The starting design is a 64-residue minibinder of two helices and a long terminal loop, directed at an RNase H family protein from Fervidobacteriaceae. All structures and binding changes described here are computational predictions, not measurements.

Target sequence: MKIYVDGSYNESLNLAGYAFAVVENEEIKFAQKEAMILRNGNSVTAELIGVIKALEYCQNQGIQEVTIIHDYNEIPMFAFSYRKTKNPSINSYVRKLREMRETIKVSFLKVKAHTDDRFNNYVDELSRKSIEEFLERLLKNKNNSKHSLENR

Starting design: MSEEEEAEEWVSNWLPKLLKELKKSGDPEEAEKVVKEARPELSKLAKKAFKNGEDIPLPLDFEQ

Predicted starting complex, target first:
Amino acid sequence: MKIYVDGSYNESLNLAGYAFAVVENEEIKFAQKEAMILRNGNSVTAELIGVIKALEYCQNQGIQEVTIIHDYNEIPMFAFSYRKTKNPSINSYVRKLREMRETIKVSFLKVKAHTDDRFNNYVDELSRKSIEEFLERLLKNKNNSKHSLENR
Amino acid sequence: MSEEEEAEEWVSNWLPKLLKELKKSGDPEEAEKVVKEARPELSKLAKKAFKNGEDIPLPLDFEQ
């Protein structure tokens, strides 16, 4: 099974957006995106969250072996080598990733540079869209109730 | 500094950033109202997140 992952980070708002897409036979079979506010994270944290959410999907589906396709060089090092950072949030996600690897056989494959991988492009767009949709929901919840048309 | 005090300081630093971003795409007065109404729920979520060493899940549940 192949799952494409990506994470985006809005630094000004501390917002991580993540996405993953399950791909079989050159078709997207399932995709998920969401946003989170990071207390003390960065773009590295957003990438790690994408992997973790894909693996949670695998656990929920009873999938015991997966190839994670990504475009961030450091993911395999976080998954397979002993490494701590100065960032407690990153260290917490790395610990969770390693725990999940105890029950799922995970392989990592980096998307090749300078290729136009449509599934990688798809999850990149989804991860960014999760942040945009959060901001839109905040405004729509208030504007829809009172004055959304008057604010043009 | 306690975890609750850290959470409240974080919230006080984060809400001005949210306000600035919302003003770019909406009515400034509505953006201020949204931020004011979001503070109680955000403070609750931030306190829980700091106590548990976690990040803050979305969506935020602002007075449904």

The binder's first helix lies against target Leu13, Asn14 and Ile37, and both helices reach the target helix bearing Leu138. The loop runs along the target strand from Ala35 to Ile37, pairing backbones at Ile37, and also touches target Arg39 and Tyr93. Each round makes replacements in the template, the best binder so far, and they carry forward only where stated.

## Round 1

The Phe50→Glu + Asp55→Phe + Leu58→Met variant's predicted grip is far looser than before. No reliable pose emerges. Phenylalanine cannot reproduce the side-chain hydrogen bonding of loop residue Asp55, which engages target Tyr93 and the Arg39 backbone, although the other replacements may also contribute.

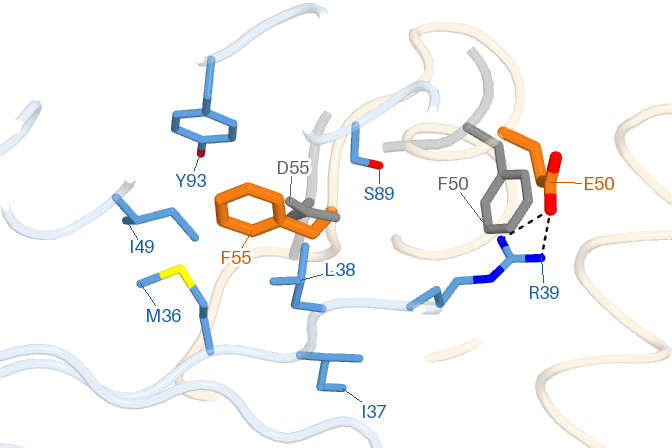
Asp55→Phe and Phe50→Glu near target Arg39 and Tyr93, with old side chains gray, new ones orange and target residues blue. The close-ups each come from a single predicted structure, whose polar contacts are dashed; a bond that most other predictions lack is treated as absent in the text.

## Round 2

Variant Lys33→Glu + Glu37→Asn + Ala38→Phe + Glu63→Asn behaves as a greatly improved binder in the model and becomes the template. In the second helix, Phe38 reaches target Phe134 and Leu138, where alanine made no stable contact. Glu33 now touches target Lys142, while position 37 gives up its salt bridge to that lysine and Asn63 only grazes target Asn141. Burial of the new ring plausibly drives the gain, but is not tested alone.

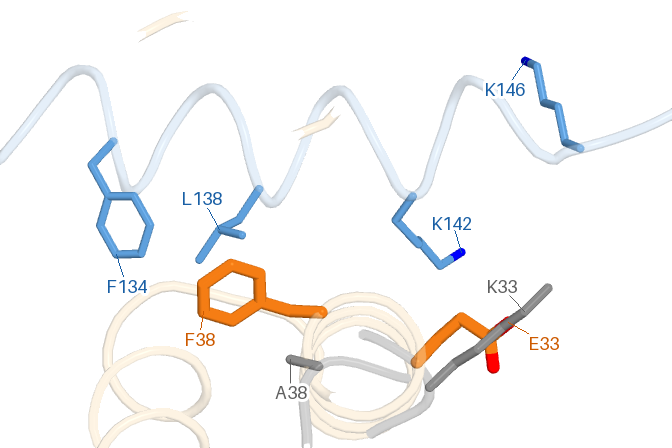
Lys33→Glu and Ala38→Phe beside target Phe134, Leu138 and Lys142.

## Round 3

With Leu22→Phe + Glu33→Met + Phe38→His + Phe50→Ser in place, the binder is predicted to underperform the template badly. Its placement is uncertain. Histidine is a more polar partner for target Phe134 and Leu138, and serine lacks the ring that rested on target Arg39; either could be costly.

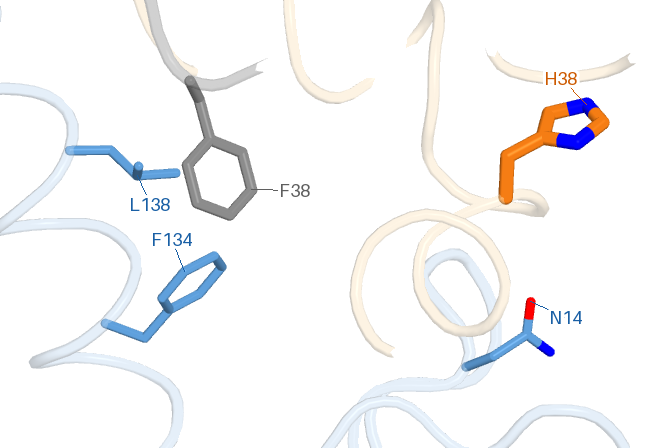
Phe38→His near target Phe134 and Leu138, overlaid on the template's pose.

## Round 4

The Glu21→Gln + Glu30→Asp + Glu33→Thr + Asn37→Asp variant is computed to be about as good a binder as the template. Gln21 still leans on target Leu13, suggesting that this contact needs no charge. Asp30 adds a salt bridge to target Lys142, while positions 33 and 37 let go of it, with no net benefit.

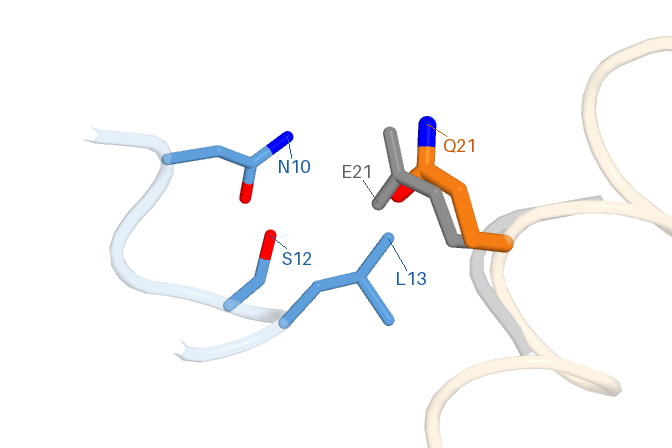
Glu21→Gln beside target Ser12 and Leu13.

## Round 5

If the binder takes on Trp10→Phe + Glu30→Lys + Val34→Thr, its engagement will likely be enhanced, and this variant becomes the template. Phe10, in the first helix, keeps tryptophan's contact with target Ile37 and adds Arg39. Lys30 shifts from target Lys142 to Leu139, while Thr34 retains only Leu138 of valine's partners. The smaller ring may fit better, but the three effects cannot be separated.

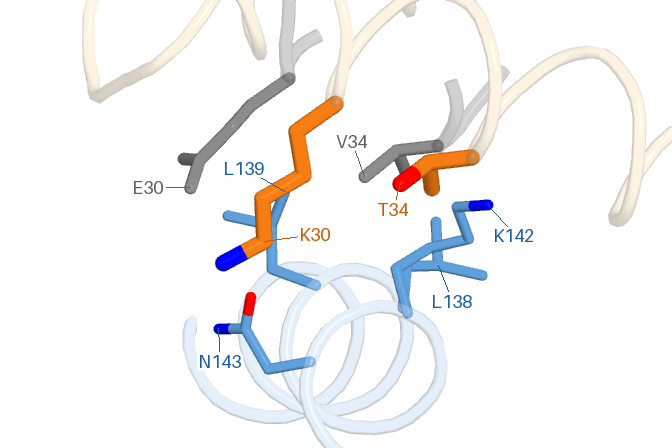
Val34→Thr and Glu30→Lys near target Leu138, Leu139 and Lys142.

## Round 6

The Phe10→Ala + Lys17→Met + Leu22→Met + Leu60→Tyr variant should bind far less tightly than the template. The model cannot place it reliably. Alanine removes the ring covering target Ile37 and Arg39, and methionine cannot replicate the hydrogen bond from Lys17 to target Asn14, both plausible liabilities.

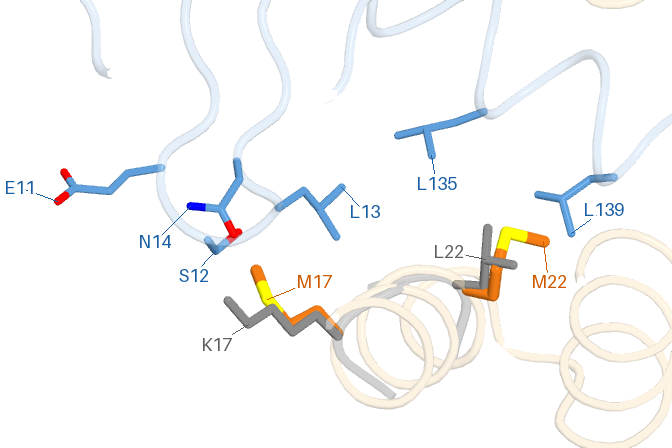
Lys17→Met and Leu22→Met near target Asn14 and Leu139, overlaid on the template's pose.

## Round 7

The modelled grip of Leu18→Phe + Phe50→Glu + Ile56→Val + Phe62→Tyr is much looser than the template's. No dependable pose is found. In the template, Leu18 and Phe62 both meet target Leu138, where extra bulk or a hydroxyl may fit poorly. Valine also offers target Ile37 less nonpolar surface.

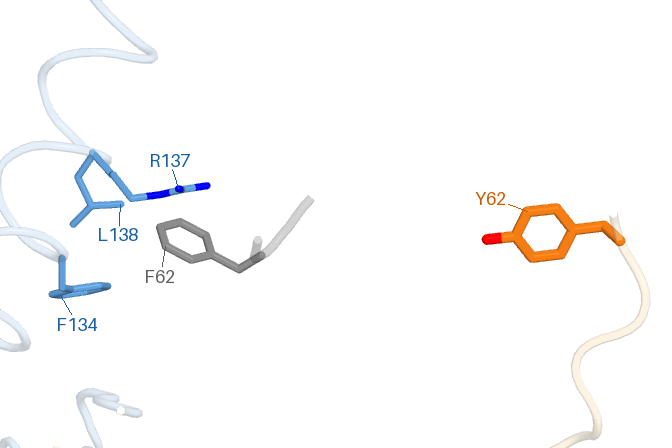
Phe62→Tyr near target Phe134, Arg137 and Leu138, overlaid on the template's pose.

## Round 8

Variant Gly53→Tyr + Pro57→Phe + Pro59→His is predicted to be a severely compromised binder. These loop positions only brushed the target, and none now holds a stable contact. The binder shifts, separating Lys17 from target Asn14, Phe38 from Phe134 and Asp55 from Leu38. Glycine's flexibility and proline's rigidity may help shape the loop.

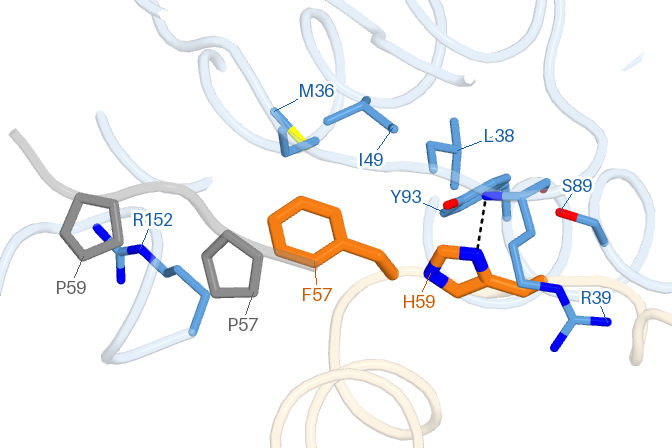
Pro57→Phe and Pro59→His with target Met36, Leu38 and Tyr93, the template overlaid on the new pose.

## Round 9

Carrying Thr34→Phe + Glu54→Trp + Phe62→Trp + Asn63→Gln, the binder falls far short of the template in the prediction. Phe34 gains target Lys142, Gln63 gains Glu34, and Trp54 keeps its backbone bond to Arg39. However, Trp62 loses target Phe134 and Leu138, and Phe38 also leaves Phe134. Disruption of this hydrophobic cluster probably outweighs the additions.

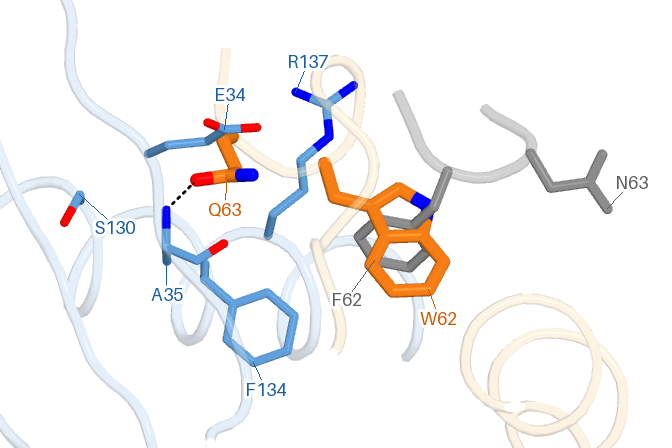
Phe62→Trp and Asn63→Gln near target Glu34, Phe134 and Arg137, the template overlaid on the new pose.

## Round 10

Phe10→Met + Lys17→Arg + Asp55→Tyr gives a much worse predicted binder than the template. Met10 slips from target Ile37 to Leu38, and Arg17 touches target Asn14 without hydrogen bonding. Tyr55 reaches target Met36, Ile49 and Lys53 but forfeits aspartate's bonds to Tyr93 and the Arg39 backbone. Broader contact apparently does not compensate for these specific interactions.

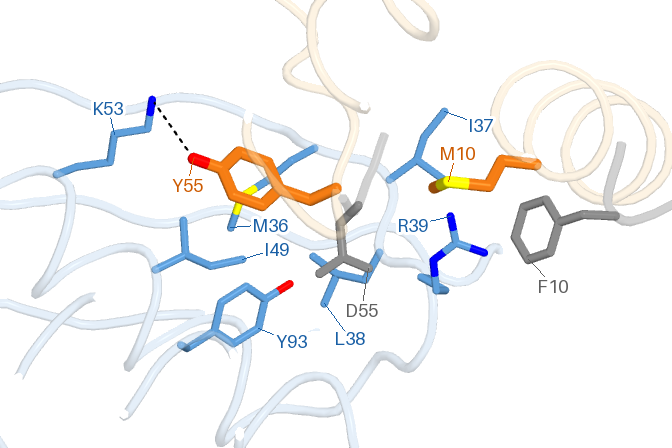
Asp55→Tyr and Phe10→Met near target Ile37, Arg39, Lys53 and Tyr93.

## Round 11

With Lys30→Ser + Phe38→Val + Ile56→Asn + Leu58→Phe, engagement will likely be severely impaired. The pose is unresolved. Valine shortens the reach toward target Phe134 and Leu138, asparagine puts a polar group against Ile37, and a ring at 58 may crowd the backbone pairing with target Ala35.

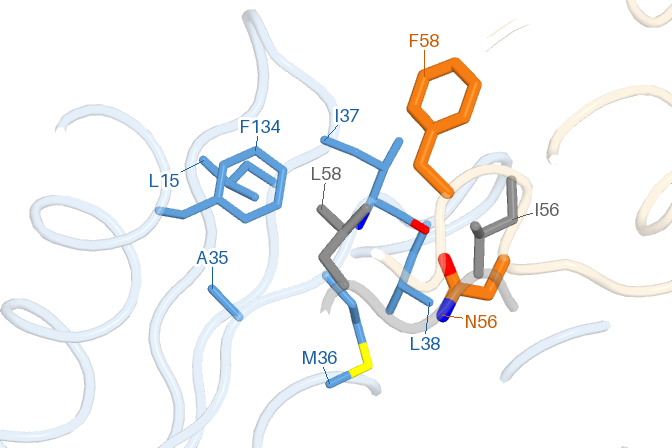
Ile56→Asn and Leu58→Phe beside target Ala35, Ile37 and Phe134.

## Round 12

The Phe10→Gln + Leu18→Phe + Phe50→Met + Glu54→Ser variant should bind much more weakly than the template. It has no trustworthy pose, so the cause is unclear. Both rings flanking target Arg39 are removed, and Phe18 may again be too bulky beside target Leu138.

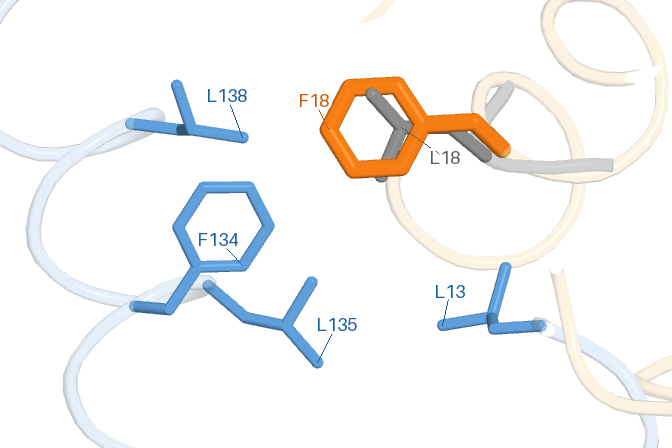
Leu18→Phe near target Leu13 and Leu138, overlaid on the template's pose.

## Round 13

The computed grip of Met1→Gln + Lys30→Phe + Thr34→Val + Leu60→Gly is essentially unchanged. Position 1 stays off the interface. Phe30 and Val34 keep target Leu139 and Leu138, respectively, and both add Asn144. Gly60 loses the backbone hydrogen bond to target Arg137, which therefore seems dispensable here.

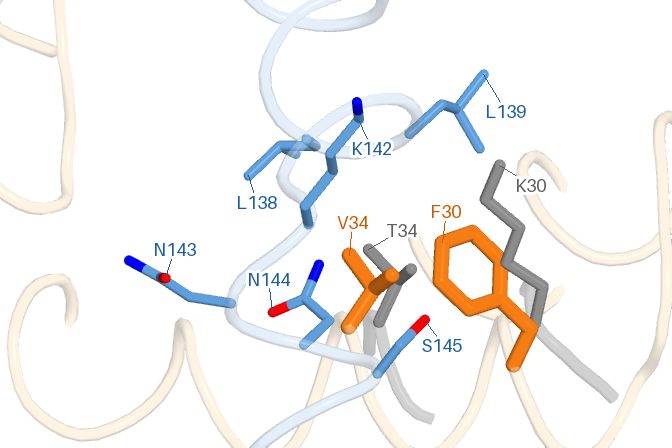
Lys30→Phe and Thr34→Val beside target Leu138, Leu139 and Asn144.

## Round 14

Variant Phe10→Ile + Leu22→Phe + Leu58→Thr is modelled as a heavily compromised binder. No convincing placement emerges. Leu58 had bridged the target's Ala35–Ile37 strand and Phe134, a largely nonpolar span that the shorter, polar threonine probably cannot fill, though the helix replacements may share responsibility.

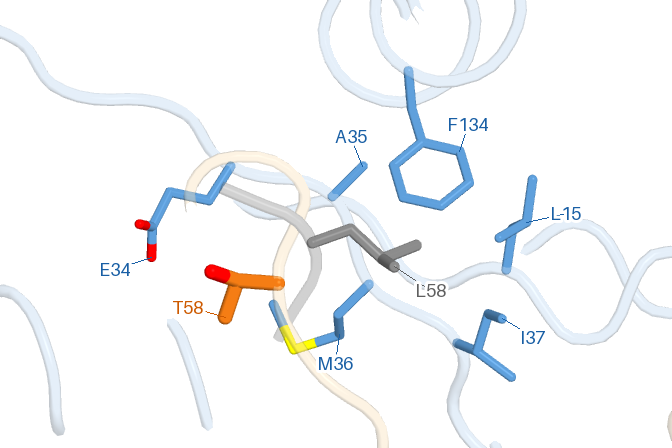
Leu58→Thr beside target Ala35, Met36, Ile37 and Phe134.

## Round 15

With Glu33→Gln + Phe50→Trp + Leu60→Asp in place, the binder is expected to roughly match the template. Trp50 keeps an aromatic face on target Arg39, and Gln33 merely skims the target's tail. Asp60 retains the backbone bond to target Arg137 and adds salt bridges to Lys33 and Arg137, perhaps too exposed to water to help.

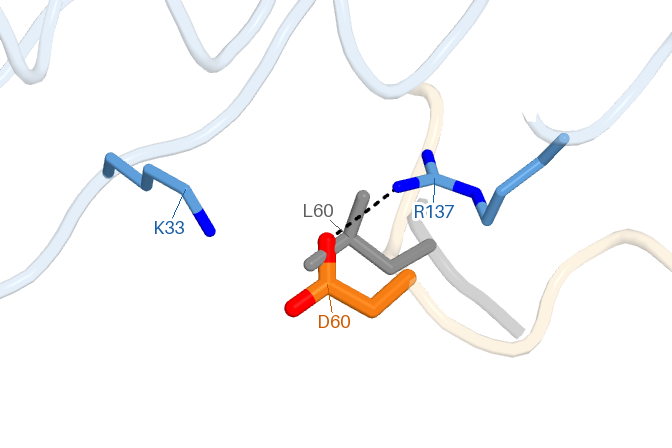
Leu60→Asp beside target Lys33 and Arg137.

## Round 16

The Leu22→Met + Phe50→Ile + Asp55→Glu + Asp61→Phe variant is predicted to be a far worse binder than the template. Met22 adds target Leu138, Ile50 still touches Arg39, and Phe61 remains peripheral. Glu55 keeps both hydrogen bonds but trades packing on target Tyr93 for Met36. These modest changes do not readily explain the loss.

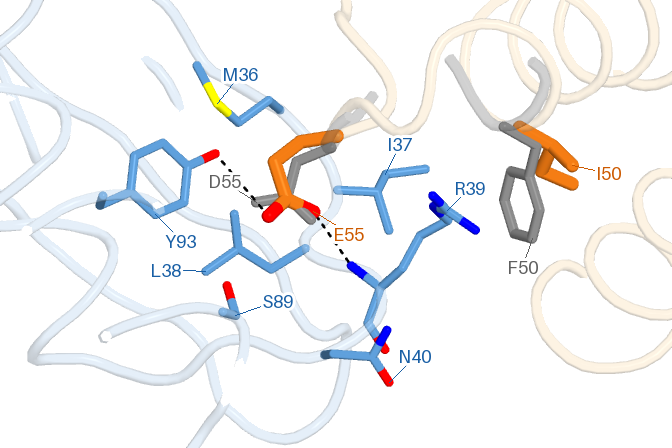
Asp55→Glu and Phe50→Ile near target Met36, Arg39 and Tyr93.

## Round 17

If the binder adopts Lys30→Trp + Phe38→Tyr + Ile56→Leu + Pro57→Arg, engagement will likely be greatly impaired. Trp30 exchanges target Leu139 for Lys142, Tyr38 loses target Leu138, and Leu56 preserves the Ile37 contacts. Arg57 forms a salt bridge with target Glu34 but approaches the like-charged Lys53. Thinner hydrophobic packing and repulsion may both contribute.

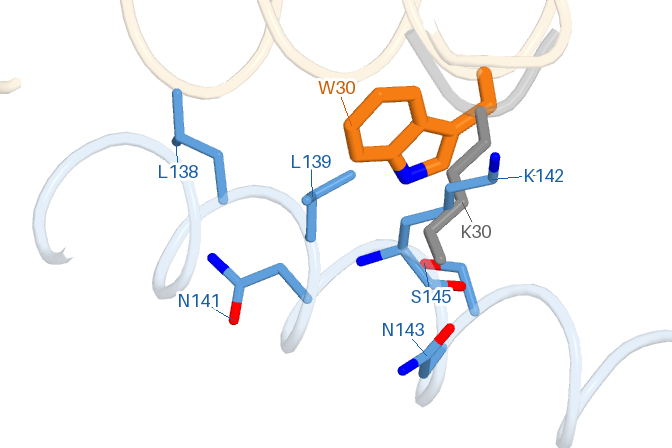
Lys30→Trp near target Leu139 and Lys142.

## Round 18

The Ala49→Thr + Phe50→Glu + Pro59→His variant should bind far less tightly than the template. Thr49 hydrogen bonds to target Arg39, Glu50 forms a salt bridge with it, and His59 bonds to target Glu34. Yet the binder shifts, detaching Lys17 from target Asn14 and Phe38 from Phe134, and breaking Glu54's backbone bond to Arg39. The new polar contacts seem to come at the expense of the established fit.

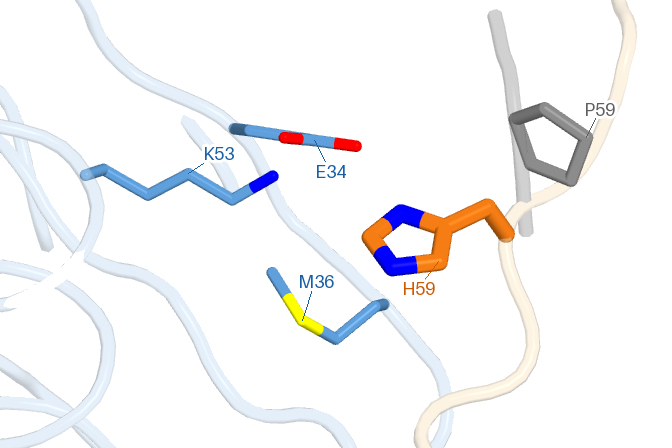
Pro59→His near target Glu34 and Met36, the template overlaid on the new pose.

## What the predictions favor

The best design is the round 5 variant, which also carries the round 2 replacements. It is predicted to bind far better than the starting design, with a confidently modelled interface.

Final design: MSEEEEAEEFVSNWLPKLLKELKKSGDPEKAEETVKNFRPELSKLAKKAFKNGEDIPLPLDFNQ

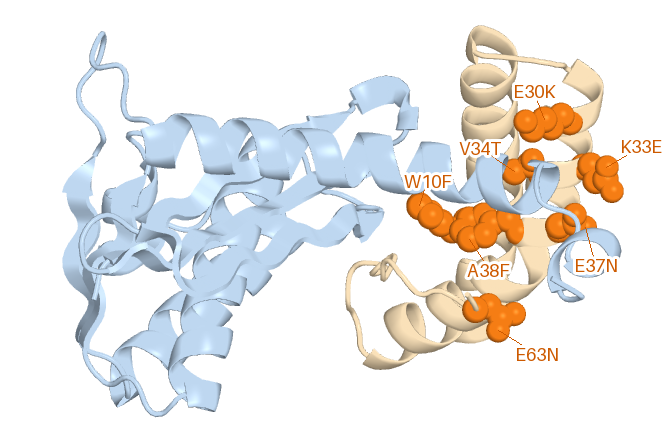
The final complex, with the target pale blue, the binder pale orange and side chains differing from the start as orange spheres.

Because replacements always come in groups, preferences at single positions remain inferences. The predictions favor hydrophobic coverage of target Phe134 and Leu138 by binder Phe38 and Phe62, supported by Leu18 and Leu58. Along the target strand, they favor aliphatic Ile56 and Leu58, paired through their backbones with target Ile37 and Ala35. Target Arg39 appears to suit aromatic neighbors, Phe at 10 and Phe or Trp at 50, and the short carboxylate of Asp55 links its backbone to target Tyr93. Binder Trp14 and Lys17 hold target Leu13 and Asn14.

Binder positions 21, 30, 33, 34, 37 and 60 tolerate some variation, although added peripheral salt bridges bring no evident gain. The predictions argue against shrinking or adding polarity to the hydrophobic anchors, enlarging residues 18, 55 or 62, and replacing the loop prolines at 57 and 59.